Antibody variants against 7,8-dihydroneopterin aldolase

Target, 7,8-dihydroneopterin aldolase: MPLISRHVFVEGLKVEAAIGVYDYEHGRTQPLIIDADIRIGLHLIKGLKDTLNYEMVGNLARDLIARGHIKLVETLAEDLAEAVLALPQAEEVRIRISKPEALADAERSGCTVVMRK

Starting antibody Fv, numbered sequentially along each chain: VH: EVQLLESGGGLVQPGGSLRLSCAVSGITLSRNVMNWVRQAPGKGLEWIGIILPNRLAKYATWAKGRFTISRDNSKNTVYLQMNSLRAEDTAVYYCARLEIIDYGWTGLALWGQGTLVTVSS VL: DIQMTQSPSSVSASVGDRVTITCQSSPSSDYLSVSWYQQKPGKAPKLLIYEASTLYSGVPSRFSGSGSGTDFTLTISSLQPEDFATYYCGGFDTLKFTSTFGGGTKVEIK

Here is the predicted structure of the unmutated complex.
């Protein structure tokens, strides 16, 4: 039976970021929740270098955050998606970044981007 | 034919700054992972840093804080900004493309010819 | 940062000789991609081998690479006049996106 698709994912990844457009968001960090679902190639996987290491999602996110204050969650989501798609195995990525503290009446709100090579 | 051409080298005094350019032709830069590498006269290769399509850059520990890599995709050009230059920064500076083949990294398969930077009083 | 310790620093050899060059990475990493480069005076380096053992397109089959873990080897099975050059190993950390070169090995005519 043929393999149709292969996905590597991370759900509920917690990071701290200096992000947001409002004055009270500057000079501090806030929690973000990152969900990533990455379609990878159907090539033969024999070892760790053939697959996409899902640790890369957090590593890339923290590297992007370290560049300084980010105005829009959409920008971080798009930048993270582009960074993941630079990895050899990645073909398509779905990134969702949530701000759990943004709305008092919601568990979270944020942005989802889907990007392909 | 894909080509990389470095420019902007020359003589600069210690403490000075210089911006190098790497002009890319034959491909669209925007999807490519680019590196800067230097080589002091008579010495080995020394990696400086890398820049991803989304402009995320990573650096050798010794280069952080003094060297900055950027890209302008509209000009198909990668830049190396060098600040607080010292005599030991005298070298030929290369740009190089990190390639992907068959879902794997192929190392630095494409190199420019290099541009010489001399840091001297 | 990963360190690549390359040896020997130089080799004096004759045409037809077998030449072996080694690199050792520290610390060990499952995410290290090892490449080998040839450089002639006044020229940019050329890629010979990537992923430790895969021959780059257009590179003569007398060049081969081997190794895993921390120990990597470039072999020239029968040295030719055009092979007198300096050789470098390169390590690319595919997890951190950082690179390092070995110190180089100058292959000289005896």
């Amino acid at each position: 039976m043929p393999l149709i698709s292969r996905h590597v994912f991370v759900e509920g990844l917690k990071v701290e970021a200096a992000i947001g457009v409002y004055d009270y968001e500057h000079g501090r960090t806030q929690p973000l929740i990152i969900d990533a679902d990455i379609r990878i190639g159907l090539h033969l996987i024999k070892g760790l270098k053939d697959t996409l290491n899902y640790e890369m999602v957090g590593n890339l996110a923290r590297d992007l955050i370290a560049r300084g204050h980010i105005k829009l969650v959409e920008t971080l989501a798009e930048d993270l998606a582009e960074a993941v798609l630079a990895l050899p195995q990645a073909e398509e990525v779905r990134i969702r970044i949530s701000k759990p503290e943004a709305l008092a009446d919601a568990e979270r709100s944020g942005c989802t981007v889907v990007m392909r090579k | 034919e894909v080509q990389l051409l470095e420019s902007g080298g020359g003589l600069v005094q210690p403490g000075g700054s210089l911006r190098l350019s790497c002009a890319v032709s034959g491909i669209t830069l925007s999807r490519n992972v680019m590196n800067w590498v230097r080589q002091a006269p008579g010495k080995g290769l020394e990696w400086i840093g890398i820049i991803l399509p989304n402009r995320l850059a990573k650096y050798a520990t010794w280069a952080k804080g003094r060297f900055t890599i950027s890209r302008d995709n509209s000009k198909n050009t990668v830049y190396l900004q060098m600040n607080s230059l010292r005599a030991e920064d005298t070298a030929v500076y290369y740009c190089a493309r990190l390639e992907i083949i068959d879902y794997g990294w192929t190392g630095l398969a494409l190199w420019g010819q290099g541009t010489l930077v001399t840091v001297s009083s | 940062d990963i360190q690549m310790t390359q040896s020997p620093s130089s080799v004096s050899a004759s045409v037809g000789d077998r030449v072996t060059i080694t690199c050792q990475s520290s610390p060990s990493s499952d995410y290290l991609s090892v490449s080998w480069y040839q450089q002639k005076p006044g020229k940019a380096p050329k890629l010979l081998i990537y992923e430790a053992s895969t021959l780059y397109s257009g590179v003569p089959s007398r060049f081969s690479g081997s190794g895993s873990g921390t120990d990597f080897t470039l072999t020239i099975s029968s040295l030719q006049p055009e092979d007198f050059a300096t050789y470098y190993c390169g390590g690319f950390d595919t997890l951190k996106f950082t690179s390092t070169f070995g110190g180089g090995t100058k292959v000289e005519i005896k």

All structures here were computed, and every change in binding reflects how a predictive model rated the interface, not a measurement.

1. The first mutant combined heavy-chain R55Y/Y103L with light-chain D30Y. Heavy-chain R55, in CDR-H2, had only grazed target R67, and light-chain D30, in CDR-L1, had rested on target L48. Heavy-chain Y103, in CDR-H3, had lain across target G41, H43, P88, Q89 and E91 and hydrogen-bonded to E91. The combination was predicted to weaken binding greatly, and the starting antibody remained the working design. The mutant could not be placed reliably on the target, so its contacts were unknown. Leucine lacks both the flat ring and the hydroxyl of tyrosine, which may have mattered at position 103, but either new tyrosine could also have been responsible.

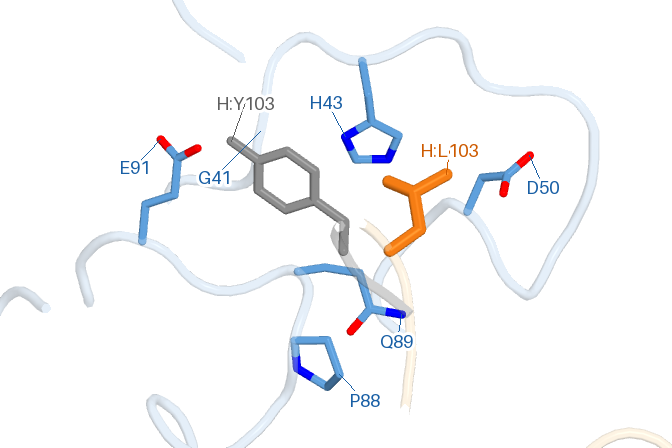
Heavy-chain Y103L near target H43, P88, Q89 and E91, with the old side chain in gray, the new one in orange and target residues in blue. Here and below, any dashes link polar atoms that lie close in one sampled model; the discussion ignores those that don't recur across predictions.

2. Heavy-chain K58N/W105F was next paired with light-chain L95Q. In the heavy chain, K58 had formed a salt bridge with target D63, and W105 had covered the target loop residues L87 and P88. Light-chain L95, in CDR-L3, had leaned on target M56. The calculation strongly disfavored this mutant, and it was set aside. No dependable model of the complex emerged. Asparagine cannot form a salt bridge, phenylalanine offers less surface than tryptophan, and glutamine brings a polar group to a nonpolar contact, but these possible costs could not be separated.

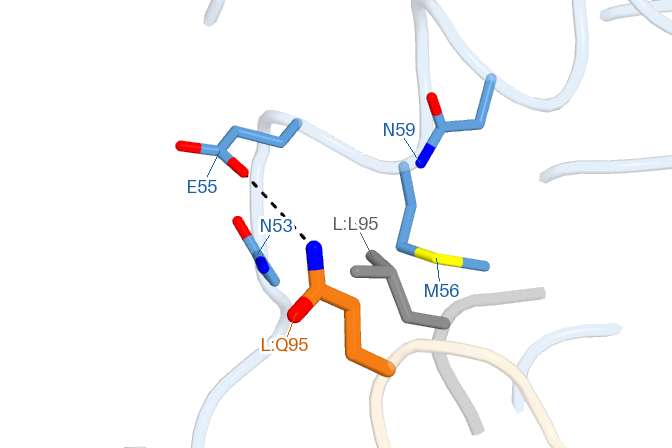
Light-chain L95Q beside target N53, E55, M56 and N59.

3. The single change heavy-chain L56V shortened a CDR-H2 side chain that had packed against D63 and L64 on a target helix. A large predicted loss followed, and the working design kept its leucine. With the binding geometry left uncertain, there were no contacts to explain the result. Valine is also hydrophobic, though it branches closer to the backbone, and the outcome showed only that the model rejected this exchange in the starting antibody.

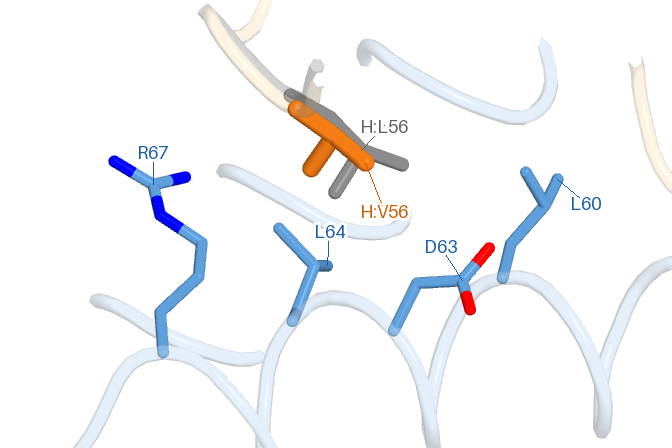
Heavy-chain L56V with target L60, D63, L64 and R67.

4. This mutant carried heavy-chain L56Y/Y103P and light-chain L32N. Heavy-chain L56 had contacted target D63 and L64, heavy-chain Y103 had spanned the patch around target P88 and E91, and light-chain L32 had made a backbone hydrogen bond to target K49. Affinity was expected to fall sharply, so none of the changes was kept. Again the model found no convincing arrangement of the partners. Proline removes the tyrosine's ring and hydroxyl and restricts the loop backbone, making it a plausible cause, although an unproven one among simultaneous changes.

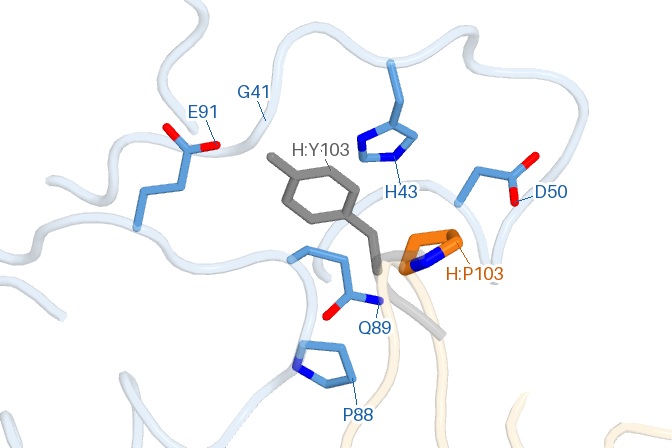
Heavy-chain Y103P near target G41, H43, P88 and E91.

5. Light-chain F97L replaced a CDR-L3 ring that had sat against the hydrophobic target residues M56, L60 and L87. The change was predicted to strengthen binding greatly, and this mutant became the working design. Of those partners the leucine kept only M56, while the backbone of nearby light-chain L95 gained a hydrogen bond to target N59. One reading was that the rigid ring had been too bulky, and that a smaller nonpolar side chain let the loop settle against the helix. Touching more of the target had not meant a better predicted fit.

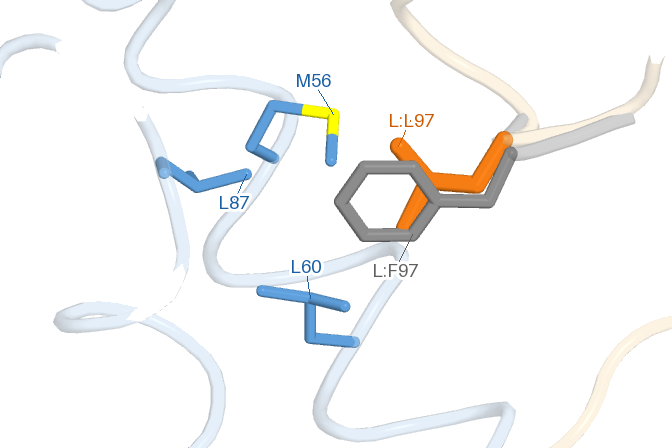
Light-chain F97L among target M56, L60 and L87.

6. Heavy-chain N54, in CDR-H2, had hydrogen-bonded to the backbone of target D79 and packed against E82 and A83. Changing it to tryptophan, N54W, left predicted binding about the same, and the change was not adopted. The tryptophan hydrogen-bonded to D79 and lay against D79 and E82, but no longer against A83. Its neighbor, heavy-chain R55, gained a salt bridge with target D79 while coming close to the like charge of target R67. These gains and costs may have roughly canceled.

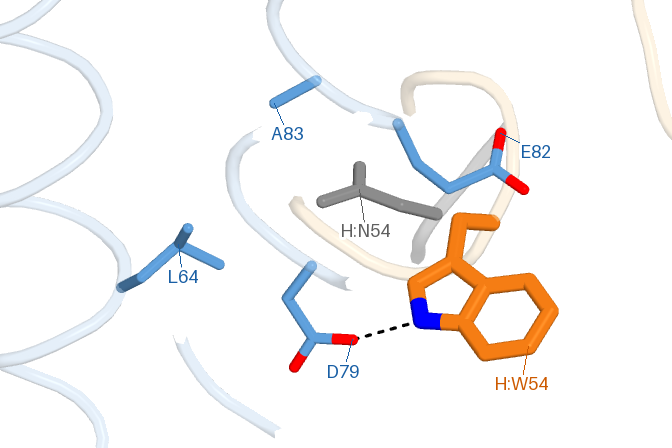
Heavy-chain N54W beside target D79, E82 and A83.

7. At the same position, heavy-chain N54G removed the side chain that had contacted target D79, E82 and A83. The calculation favored this change, and it joined light-chain F97L in the working design. The glycine backbone hydrogen-bonded to target E82, and heavy-chain R55 again bridged to D79 while lying near R67. Because that salt bridge had also appeared with tryptophan, it was unlikely to account for the predicted gain alone. More probably, the small size and conformational freedom of glycine let the loop backbone itself meet the helix.

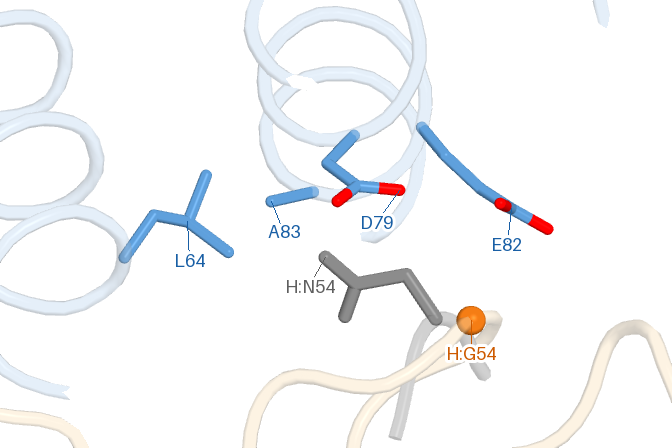
Heavy-chain N54G beside target D79, E82 and A83.

8. Heavy-chain L56V was then made in the updated working design, where the leucine still rested on target D63 and L64. This time affinity was expected to change little, and the leucine stayed. Valine kept both contacts and added target L60, while heavy-chain R55 packed against target R67 and gained a backbone hydrogen bond with it. The contrast with mutant 3 suggested that light-chain F97L and heavy-chain N54G had made the modelled interface more tolerant. A substitution's predicted effect could thus depend heavily on the rest of the antibody.

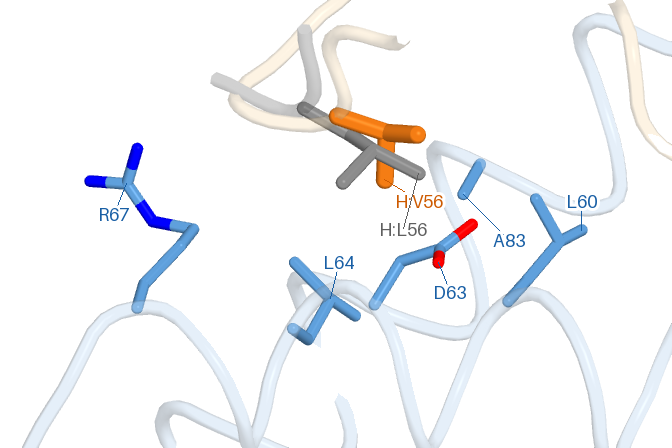
Heavy-chain L56V with target L60, D63, L64 and R67.

9. Heavy-chain L52Y placed an aromatic ring where a CDR-H2 leucine had packed against target A86. Binding was predicted to weaken severely, and the change was dropped. The tyrosine made only glancing contact with A86. Further along the loop, heavy-chain P53 met target E82, and G54 and R55 gained backbone hydrogen bonds with target R67. The longer, more polar side chain probably did not fit where the leucine had, shifting the loop in a way that the new hydrogen bonds could not repay.

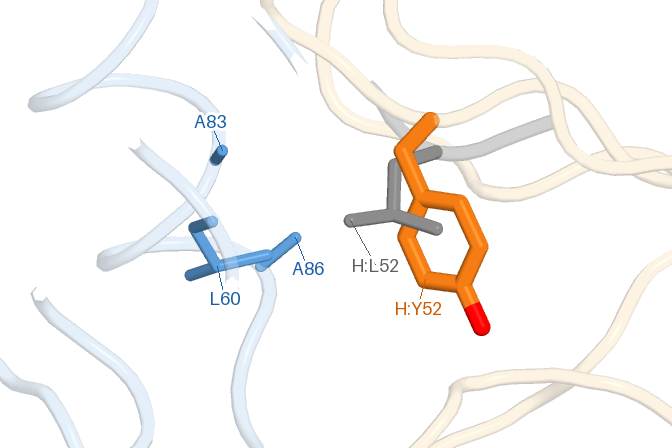
Heavy-chain L52Y near target L60, A83 and A86.

10. Heavy-chain I100Y/Y103T was combined with light-chain L32K. In CDR-H3, I100 had touched target P88, and Y103 had covered target G41, H43, P88 and Q89 and hydrogen-bonded to E91. Light-chain L32 had supplied the backbone hydrogen bond to target K49. The result was a large predicted loss, leaving the working design unchanged. The mutant's position on the target was too uncertain to interpret. Threonine was probably too short to stand in for tyrosine, and the new lysine might have been repelled by K49. Every mutant lacking heavy-chain Y103 had fared badly, although each had carried other changes too.

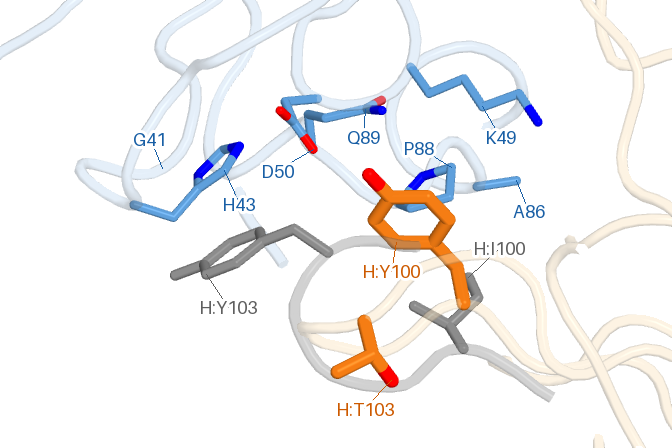
Heavy-chain I100Y/Y103T, laid onto the earlier design's pose, near target G41, H43, P88 and Q89.

11. Light-chain D30A trimmed the aspartate that had rested on target L48. The calculation showed no clear preference, and the aspartate was retained. Alanine only brushed target L48 and K49. Since the carboxylate had not been engaged in a salt bridge with the target, it apparently contributed little that alanine could not match.

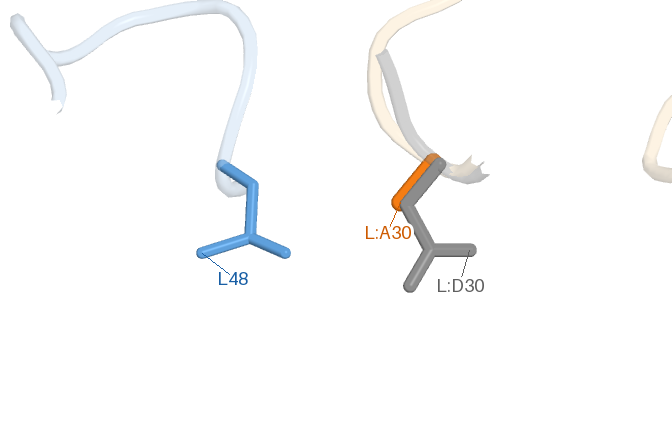
Light-chain D30A next to target L48.

12. Light-chain L95E introduced a negative charge where the leucine now packed against target N53 and M56. Predicted binding was essentially unchanged, and the working design stood. The glutamate kept the M56 contact but lay near the like charge of target E55, and light-chain Y31 lost its hydrogen bond to target N53. These contacts looked unfavorable and did not readily explain the neutral result, though the methylene groups of glutamate may have preserved enough packing on M56.

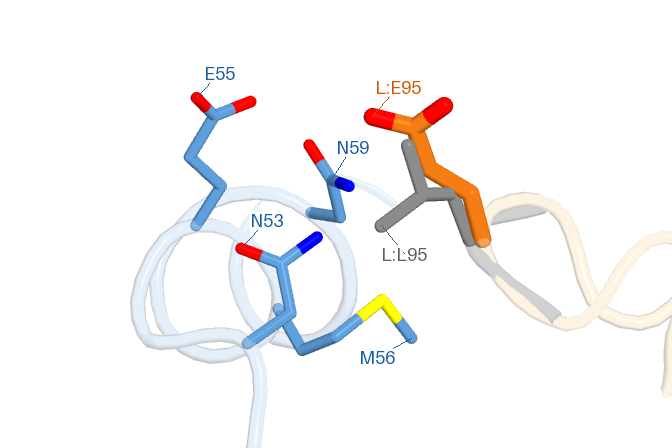
Light-chain L95E beside target N53, E55, M56 and N59.

13. Heavy-chain L56V/G104T was joined with light-chain L95Y. Heavy-chain L56 had contacted target D63 and L64, heavy-chain G104 had skimmed target P88, and light-chain L95 had lain on target N53 and M56. Together they were expected to enhance affinity, and all three entered the working design. The tyrosine packed against N53, E55 and M56 and hydrogen-bonded to E55 and N59. The valine again reached L60, while the threonine remained at the fringe of P88. Elsewhere, heavy-chain P53 gained contact with target E82, and light-chain Y31 stopped packing against N53. Tyrosine, with both a ring and a hydroxyl, seemed well suited to its mixed polar and nonpolar patch. Yet although L56V alone had been neutral in mutant 8, neither L95Y nor G104T was tested singly, so the predicted gain belonged to the combination.

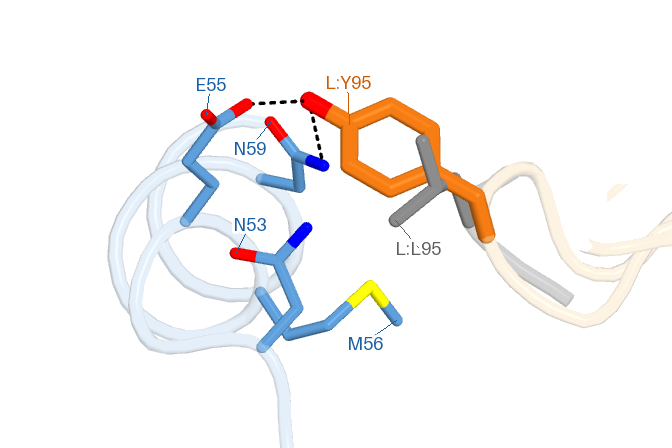
Light-chain L95Y beside target N53, E55, M56 and N59.

14. Heavy-chain W105F reduced the size of the ring that had covered target L87 and P88. The calculation neither favored nor disfavored it appreciably, and the tryptophan was kept. Phenylalanine held on to P88 but lost L87, and heavy-chain G54 lost its backbone hydrogen bond to target E82. An aromatic face against the proline may have been sufficient. This also cast doubt on W105F as the sole cause of the predicted loss in mutant 2, though the background differed.

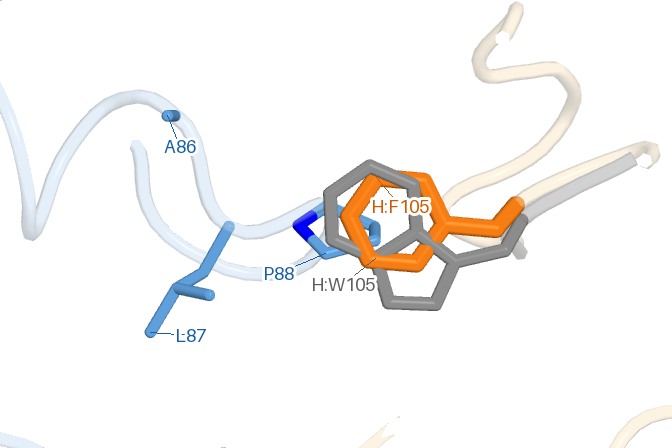
Heavy-chain W105F near target A86, L87 and P88.

The best design overall was mutant 13, carrying heavy-chain N54G/L56V/G104T and light-chain L95Y/F97L. Its interface was modelled with confidence, and it was predicted to bind far more strongly than the starting antibody.

Final sequence: VH: EVQLLESGGGLVQPGGSLRLSCAVSGITLSRNVMNWVRQAPGKGLEWIGIILPGRVAKYATWAKGRFTISRDNSKNTVYLQMNSLRAEDTAVYYCARLEIIDYTWTGLALWGQGTLVTVSS VL: DIQMTQSPSSVSASVGDRVTITCQSSPSSDYLSVSWYQQKPGKAPKLLIYEASTLYSGVPSRFSGSGSGTDFTLTISSLQPEDFATYYCGGFDTYKLTSTFGGGTKVEIK

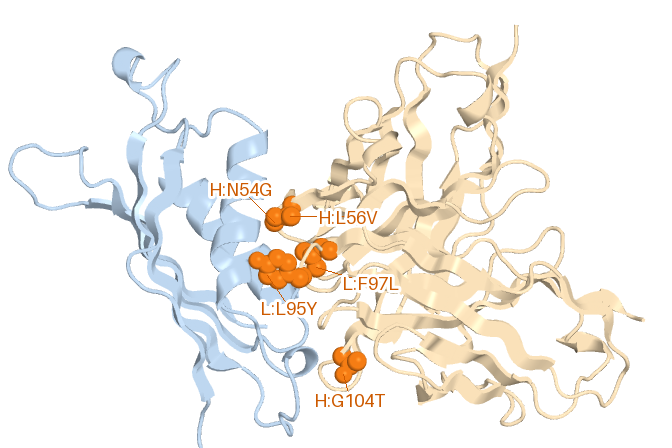
The final complex, with the target in pale blue, the antibody in pale orange and the side chains that differ from the start as orange spheres.

Against this target, the predictions favored a close, uncrowded fit to the helices. In the heavy chain, that meant leucine at 52 against target A86, glycine at 54 beside E82, and valine or leucine at 56 against D63 and L64, with valine tolerated only after other changes. In the light chain, it meant leucine rather than phenylalanine at 97 against target M56 and, as part of a combination, tyrosine at 95 to hydrogen-bond with E55 and N59.

The favored design also covered the target loop around P88 with heavy-chain I100, Y103 and an aromatic residue at 105, with Y103 reaching E91. Complementary charges paired heavy-chain R55 with target D79, heavy-chain K58 with D63, and light-chain E51 with K49, although none was tested in isolation. Light-chain Y31 and the L32 backbone hydrogen-bonded to target N53 and K49, while light-chain position 30 accepted aspartate or alanine. The predictions argued most directly against tyrosine at heavy-chain 52 and phenylalanine at light-chain 97 and, less conclusively, against giving up heavy-chain Y103.